# Side-chain changes in a minibinder against an HU family DNA-binding protein

The target was an HU family DNA-binding protein from Neisseriales.

Target sequence: MMSSPPTVRNLKLLIRNLRTGQHLKLAIFKHLKGKTMKKAELIKHVASHANVTQGQAEDVINALTTAIRDTVRAGGEIALPDLGKFSSTARAARTSRNPRTGETVEVAAKRVPKFSPTTSFKQLLSDK

Starting binder sequence: SDAFYEELERMADGLEQNASEDNVREFFRLVYNELMRQKNLLENYADVFSEEEFERTKRNLERVHRMLVRDFERVKRDFGLPDDFTMDFSFEFN

Co-folded model of the target and the binder:
């Protein structure tokens, strides 16, 4: 019934003006579309979105990478929200032939890395 | 995303009923953090924009920062929050 109080109306104007900055994100998204993101670009992207220096972003990226590798090496699993889970899976021992000599060789059982995306990540790529 | 801005609007409406220091700090922290993200994006991706687009966007961010500082002081005054309740809104382009 009544219009918003002046204080609340001012805050809504602030939010509206902040929201116009979404054009920034769209322009950057268009610039990145279809490109392979190299490490330097990843660092810049993370630094910008996390409000940290590029040096700090690099340190966090390296530490996260190490945490994932160490966890999987130790037989564990580690999940990142809205992205997926890093783990390992077994490949059974098998026999195979050397195609050059025809000799039968044994291929040892080993663990291989596995990535299992979340439903939210799969749905991110759905048509909208 | 749209959900973020819708939550900010809900929080602003809620301040009319309950403008505690905690509620005010949380609202302005979220606004300030998003403003800083936009500033960092503009600076780190400067080469994506023409000089005119960069300067126009910079002026817009500076205007939003002035609104932020002014509105924080207005909220403190209008809801009787203590003078010693402050927040750091540092905002400088490199």
């Amino acid at each position: 019934m009544m219009s918003s109080p002046p204080t609340v109306r001012n805050l809504k104007l602030l939010i509206r003006n902040l929201r116009t900055g979404q054009h920034l994100k769209l322009a950057i998204f268009k610039h990145l579309k279809g490109k392979t993101m190299k490490k330097a670009e990843l660092i810049k992207h993370v630094a910008s979105h996390a409000n940290v220096t590029q040096g700090q972003a690099e340190d966090v990226i390296n530490a996260l990478t190490t945490a994932i590798r160490d966890t999987v090496r130790a037989g564990g699993e580690i999940a990142l929200p809205d992205l997926g889970k890093f783990s390992s899976t077994a490949r059974a021992a098998r026999t195979s032939r050397n195609p050059r000599t025809g000799e039968t060789v044994e291929v040892a059982a080993k663990r291989v890395p596995k990535f299992s995306p979340t439903t939210s990540f799969k749905q991110l790529l759905s048509d909208k | 995303s749209d959900a973020f801005y819708e939550e900010l609007e809900r929080m602003a409406d809620g301040l009319e009923q309950n403008a505690s220091e905690d509620n005010v700090r949380e609202f302005f922290r979220l606004v300030y953090n998003e403003l800083m993200r936009q500033k960092n994006l503009l600076e780190n991706y400067a080469d994506v924009f023409s000089e005119e687009e960069f300067e126009r966007t910079k002026r817009n961010l500076e205007r939003v920062h002035r609104m932020l500082v002014r509105d924080f002081e207005r909220v403190k005054r209008d809801f009787g929050l203590p003078d010693d309740f402050t927040m750091d809104f540092s905002f400088e382009f490199n």

Every structure and effect described here was predicted by computation, and none was measured in the laboratory.

## 1. A12Y

The change A12Y, in the binder's first helix, left predicted affinity about where it was in the starting design. Alanine had touched only target L11, whereas tyrosine also reached target V8 and K12 and hydrogen-bonded to the V8 backbone. However, binder Y5 and E9 lost contact with target I15, and binder D13 lost its salt bridge to target K12. Gains and losses may have cancelled, and the starting design remained the current lead.

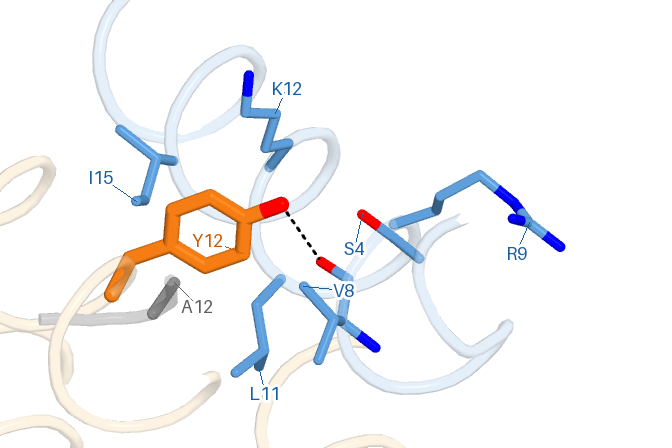
A12Y beside target V8, L11 and K12, with the old side chain in gray, the new one in orange and target residues in blue. Dashes in these pictures mark polar contacts in a single prediction; the text counts only contacts that most of the models share.

## 2. A12V/R37S

Predicted affinity was essentially unchanged for A12V/R37S. Valine added contacts with target V8 and K12. In the second helix, serine still touched target H49 but lacked the arginine's hydrogen bonds to the H49 backbone and to target N51. Those bonds appeared dispensable, although valine could have masked their loss. Neither change was kept.

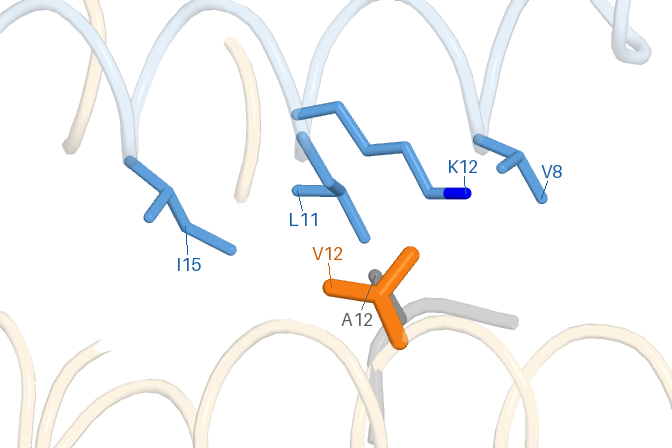
A12V with target V8, L11, K12 and I15.

## 3. E9K/A12S

Combining E9K/A12S in the first helix made little difference to predicted affinity. Lysine preserved the glutamate's contact with target I15 and reached target K12, but brought a positive charge close to target R19. Serine, like alanine, lay against target L11. The mutant was set aside, and binder position 12 seemed tolerant of both size and polarity.

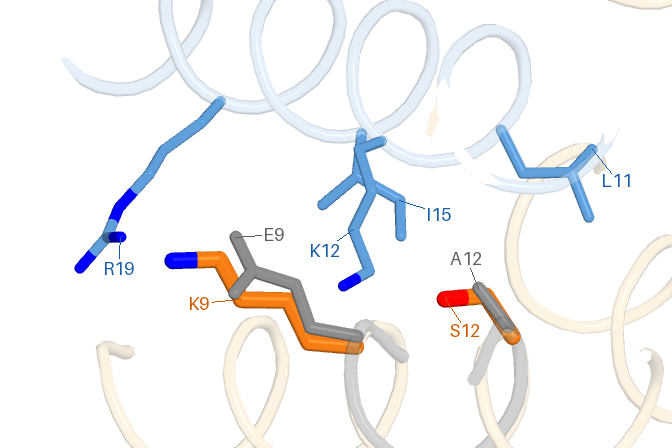
E9K/A12S with target L11, K12, I15 and R19.

## 4. Y45F

Y45F, in the second helix, gave higher predicted affinity than the starting design. Tyrosine had rested against target I28, E41 and K44, with a hydrogen bond to E41. Phenylalanine kept I28 and K44, gave up E41 and gained target H45. Next to it, binder N44 formed new hydrogen bonds with target K44 and Q54, while binder R37 lost its bond to the backbone of target H49.

Removing the hydroxyl may have let the ring settle more favorably among these side chains, outweighing the lost bond to target E41. This mutant became the current lead.

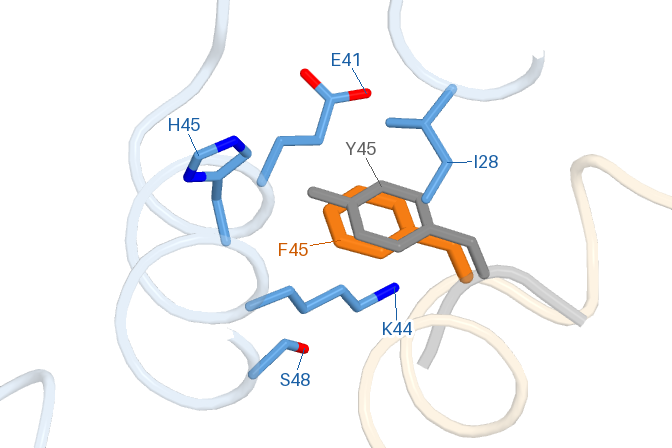
Y45F among target I28, E41, K44 and H45.

## 5. F27W/F79M

With F27W/F79M, predicted affinity stayed close to that of the current lead. In the second helix, tryptophan retained the phenylalanine's contacts with target L11 and I15 and extended to L14. In the third, methionine only grazed target T7, against which binder F79 had rested. One change may have offset the other, or both may have been neutral. The pair was not retained.

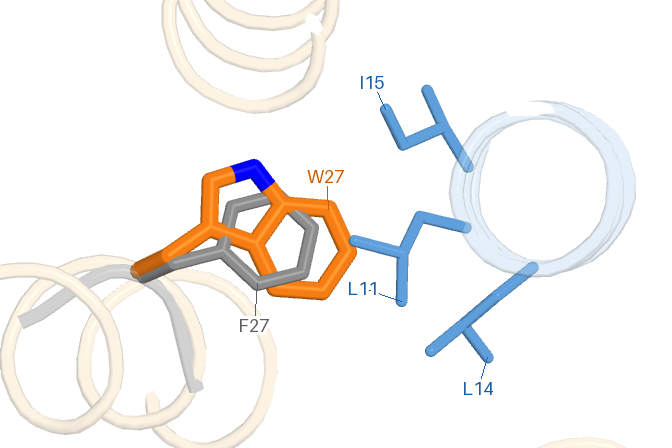
F27W facing target L11, L14 and I15.

## 6. F45I

Predicted affinity was far lower for F45I. Phenylalanine had spanned target I28, K44 and H45, but isoleucine reached only I28. Further along the second helix, binder E34 lost its salt bridge to target K25, and the backbones of binder N33 and R37 lost their hydrogen bonds to target N51.

Both aromatic residues fared better here, which suggested that hydrophobicity alone was insufficient and that a broad ring was needed to bridge these target residues. The current lead kept F45.

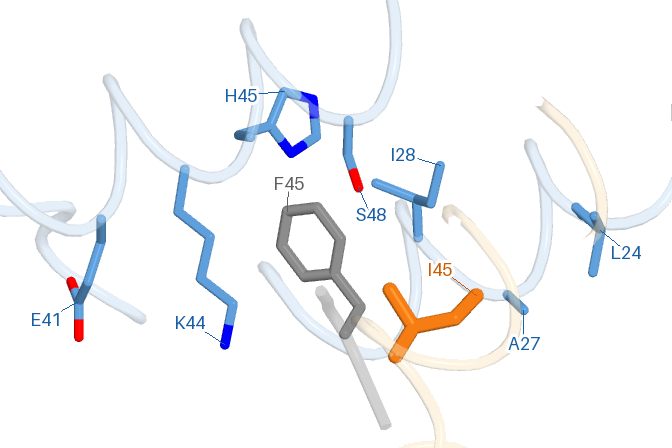
F45I with target I28, K44, H45 and their neighbors.

## 7. L42W

The second-helix change L42W lowered predicted affinity and was discarded. Tryptophan contacted target L24, just as leucine had. Elsewhere, binder V48 gained a contact with target A27, and binder R74 lost one with target N10. These contacts did not clearly explain the decline, though the bulky indole may have fitted poorly in a space suited to leucine.

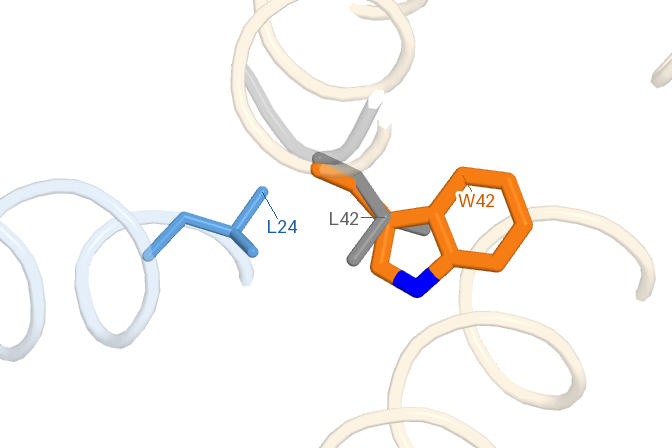
L42W next to target L24.

## 8. D78T

D78T, in the third helix, had no appreciable effect on predicted affinity. Threonine preserved the aspartate's hydrogen bond to target T7 and added close contact with that residue, while binder F79 lost its own contact with it. A neutral hydroxyl apparently served as well as a carboxylate, and the current lead stood.

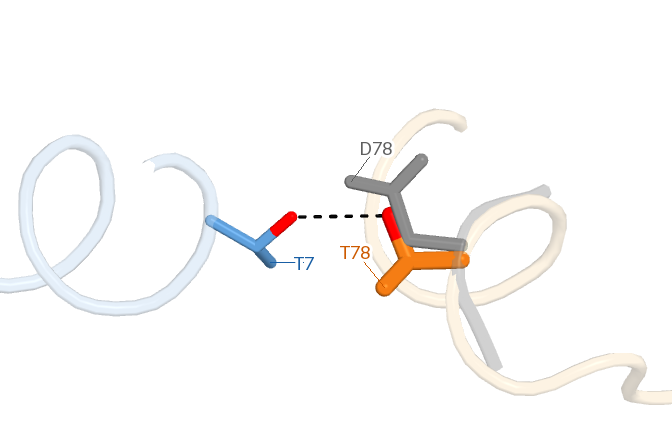
D78T beside target T7.

## 9. N33Y

The N33Y mutant roughly matched the current lead in predicted affinity and was not carried forward. This second-helix position hydrogen-bonded to target N51 through its backbone both before and after the change. Because the bond did not involve the binder's side chain, and the ring found no new partner, the substitution probably mattered little to the interface.

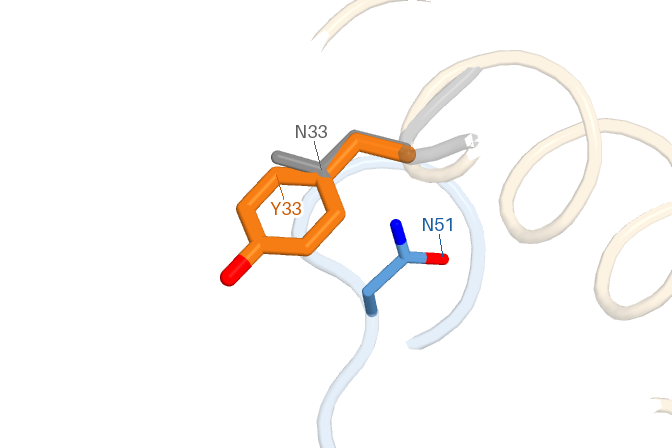
N33Y near target N51.

## 10. R37H

Lower predicted affinity followed the change R37H. Histidine kept the arginine's contact with target H49 and added S48, but the backbone hydrogen bonds from binder positions 33 and 37 to target N51 disappeared. Binder L41 also lost contact with target H49.

The earlier serine-containing mutant had lost the same bonds without penalty, so an awkward fit of the rigid ring seemed the likelier cause. The change was rejected.

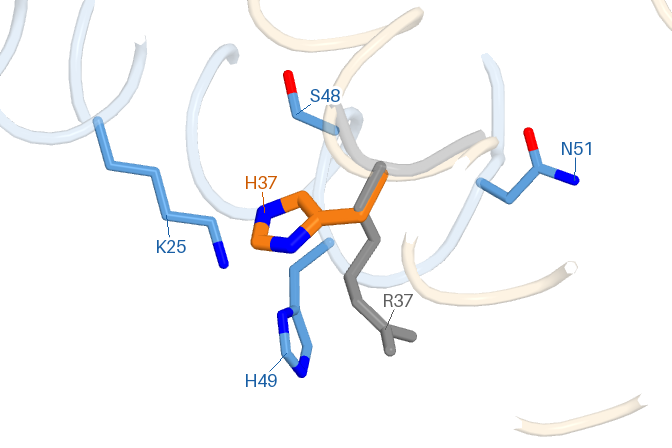
R37H with target K25, S48, H49 and N51.

## 11. R37A

R37A left predicted affinity much the same. Alanine still touched target H49, and the backbone bonds from binder positions 33 and 37 to target N51 were again lost. Binder M36 now met N51, and binder N40 hydrogen-bonded to the backbone of target S48. Although not adopted, this single change suggested that neither the length nor the charge of arginine was required.

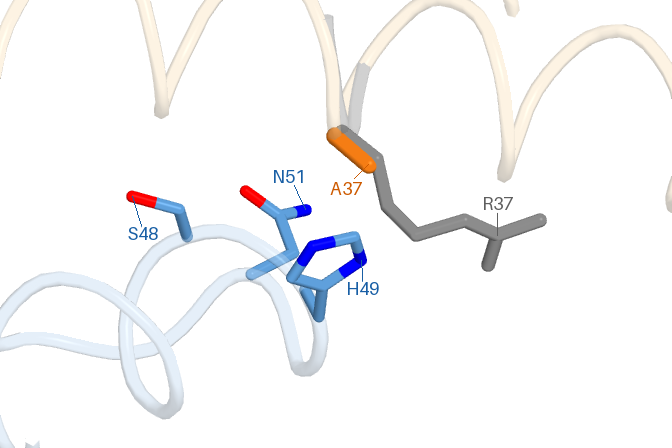
R37A alongside target S48, H49 and N51.

## 12. R37T/L68M

For R37T/L68M, predicted affinity was higher than that of the current lead. Threonine maintained contact with target H49, and its surroundings shifted as they had with alanine: the backbone bonds to target N51 gave way, binder M36 reached N51, and binder N40 bonded to the backbone of target S48. In the third helix, methionine took over the leucine's contact with target L14.

The same shift had brought no benefit with alanine, so the contacts alone did not explain the gain. Flexible methionine may have fitted target L14 better, or compact threonine may have suited target H49, but neither change was tested alone. Both joined Y45F in the new current lead.

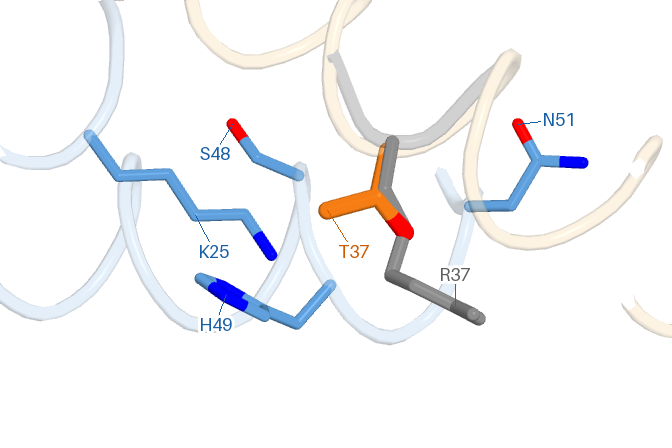
R37T with target K25, S48, H49 and N51.

## 13. E9V/D13E

Predicted affinity held steady with E9V/D13E. Valine replaced glutamate against target I15, while the longer acid at binder position 13 kept the salt bridge to target K12 and also lay against that residue. The first helix thus retained the same partners, a plausible reason for the neutral result. Neither change was taken up.

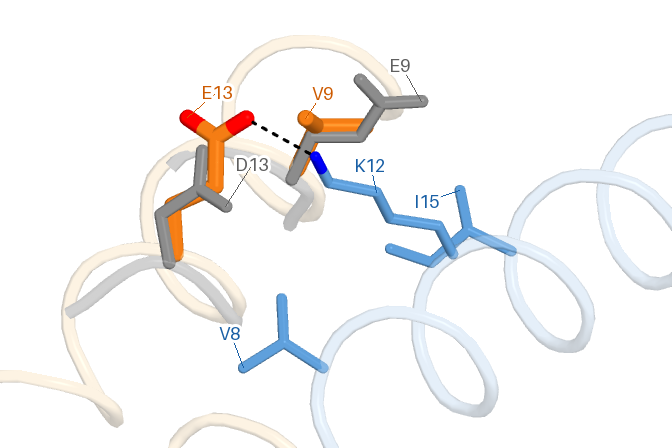
E9V/D13E opposite target V8, K12 and I15.

## 14. N60Q/R63K

The third-helix pair N60Q/R63K produced no clear shift in predicted affinity. Asparagine had scarcely reached target T20, whereas the longer glutamine hydrogen-bonded to both T20 and target N17. Lysine, however, lost the arginine's bond to N17, and binder Y5 lost one to target Q22. The mutant appeared to trade polar contacts evenly and was not kept.

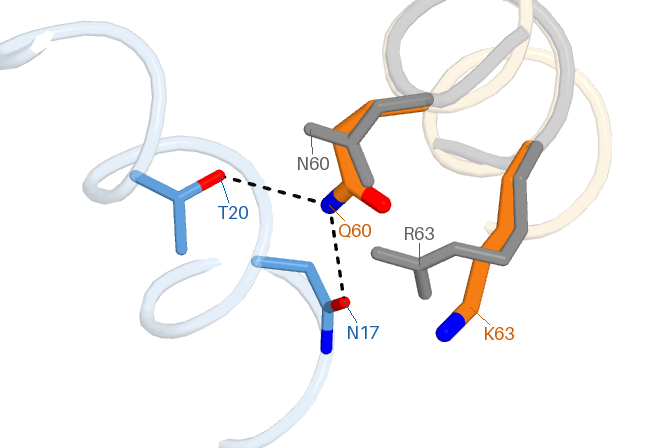
N60Q/R63K near target N17 and T20.

## 15. D78T

Made again, now with R37T/L68M present, D78T still left predicted affinity about level. Threonine once more kept the hydrogen bond to target T7 and sat closely against it. The charge at this binder position therefore seemed unimportant in either background, and the current lead retained aspartate.

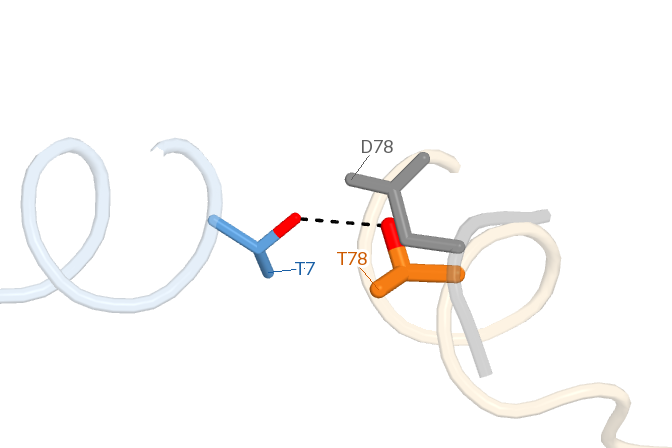
D78T with target T7.

## 16. N60Q

On its own, N60Q gave a predicted affinity similar to that of the current lead. Glutamine turned a marginal contact with target T20 into a hydrogen bond, but binder R63 lost its bond to target N17. Polar groups must give up water to pair with each other, so such an exchange may have been worth little. The change was not adopted.

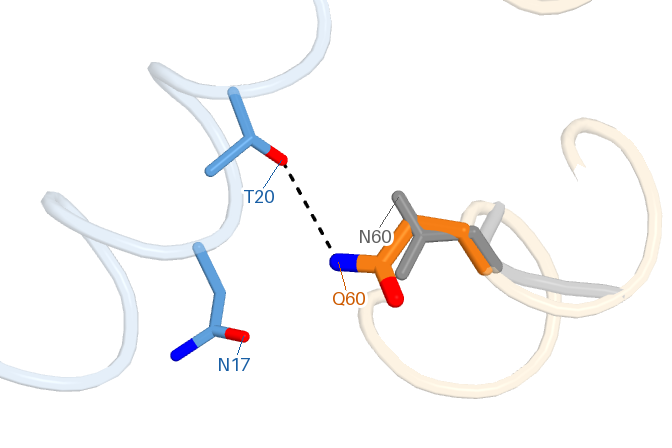
N60Q beside target N17 and T20.

## The final design and what the predictions favor

The best design overall was Y45F/R37T/L68M, with higher predicted affinity than the starting binder and a confidently modelled interface.

Final binder sequence: SDAFYEELERMADGLEQNASEDNVREFFRLVYNELMTQKNLLENFADVFSEEEFERTKRNLERVHRMMVRDFERVKRDFGLPDDFTMDFSFEFN

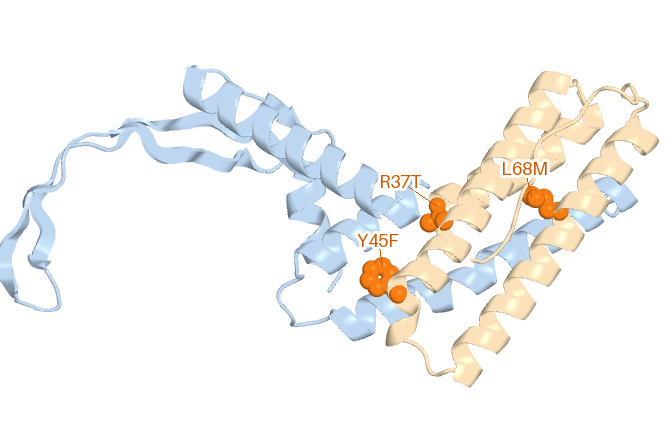
The whole final complex, with the target in pale blue, the binder in pale orange and side chains that differ from the start as orange spheres.

Much of the modelled interface was hydrophobic. Binder Y5, L8, F27, F28, V31, L35, V64, M67, M68 and V75 covered the helical stripe formed by target L11, L14, I15 and L18. Binder L41, L42, F45 and F49 covered a second patch around target L24 and I28. Binder D2, D13 and E34 paired with target R19, K12 and K25, respectively, while binder Q38, N40 and N44 supplied hydrogen bonds. Most of these positions were never varied, so their importance was inferred from structure alone.

The predictions favor an aromatic ring at binder position 45, with phenylalanine ahead of tyrosine, along with leucine at 42 and the combination of threonine at 37 and methionine at 68. They disfavor isoleucine at 45 most strongly, and also tryptophan at 42 and histidine at 37. Binder positions 9, 12, 13, 27, 33, 60, 63, 78 and 79 tolerated the changes tried, some only tested in pairs, but extra contacts there brought no predicted gain. Against this target, the predictions appear to favor a well-fitting side-chain shape over added bulk or additional hydrogen bonds.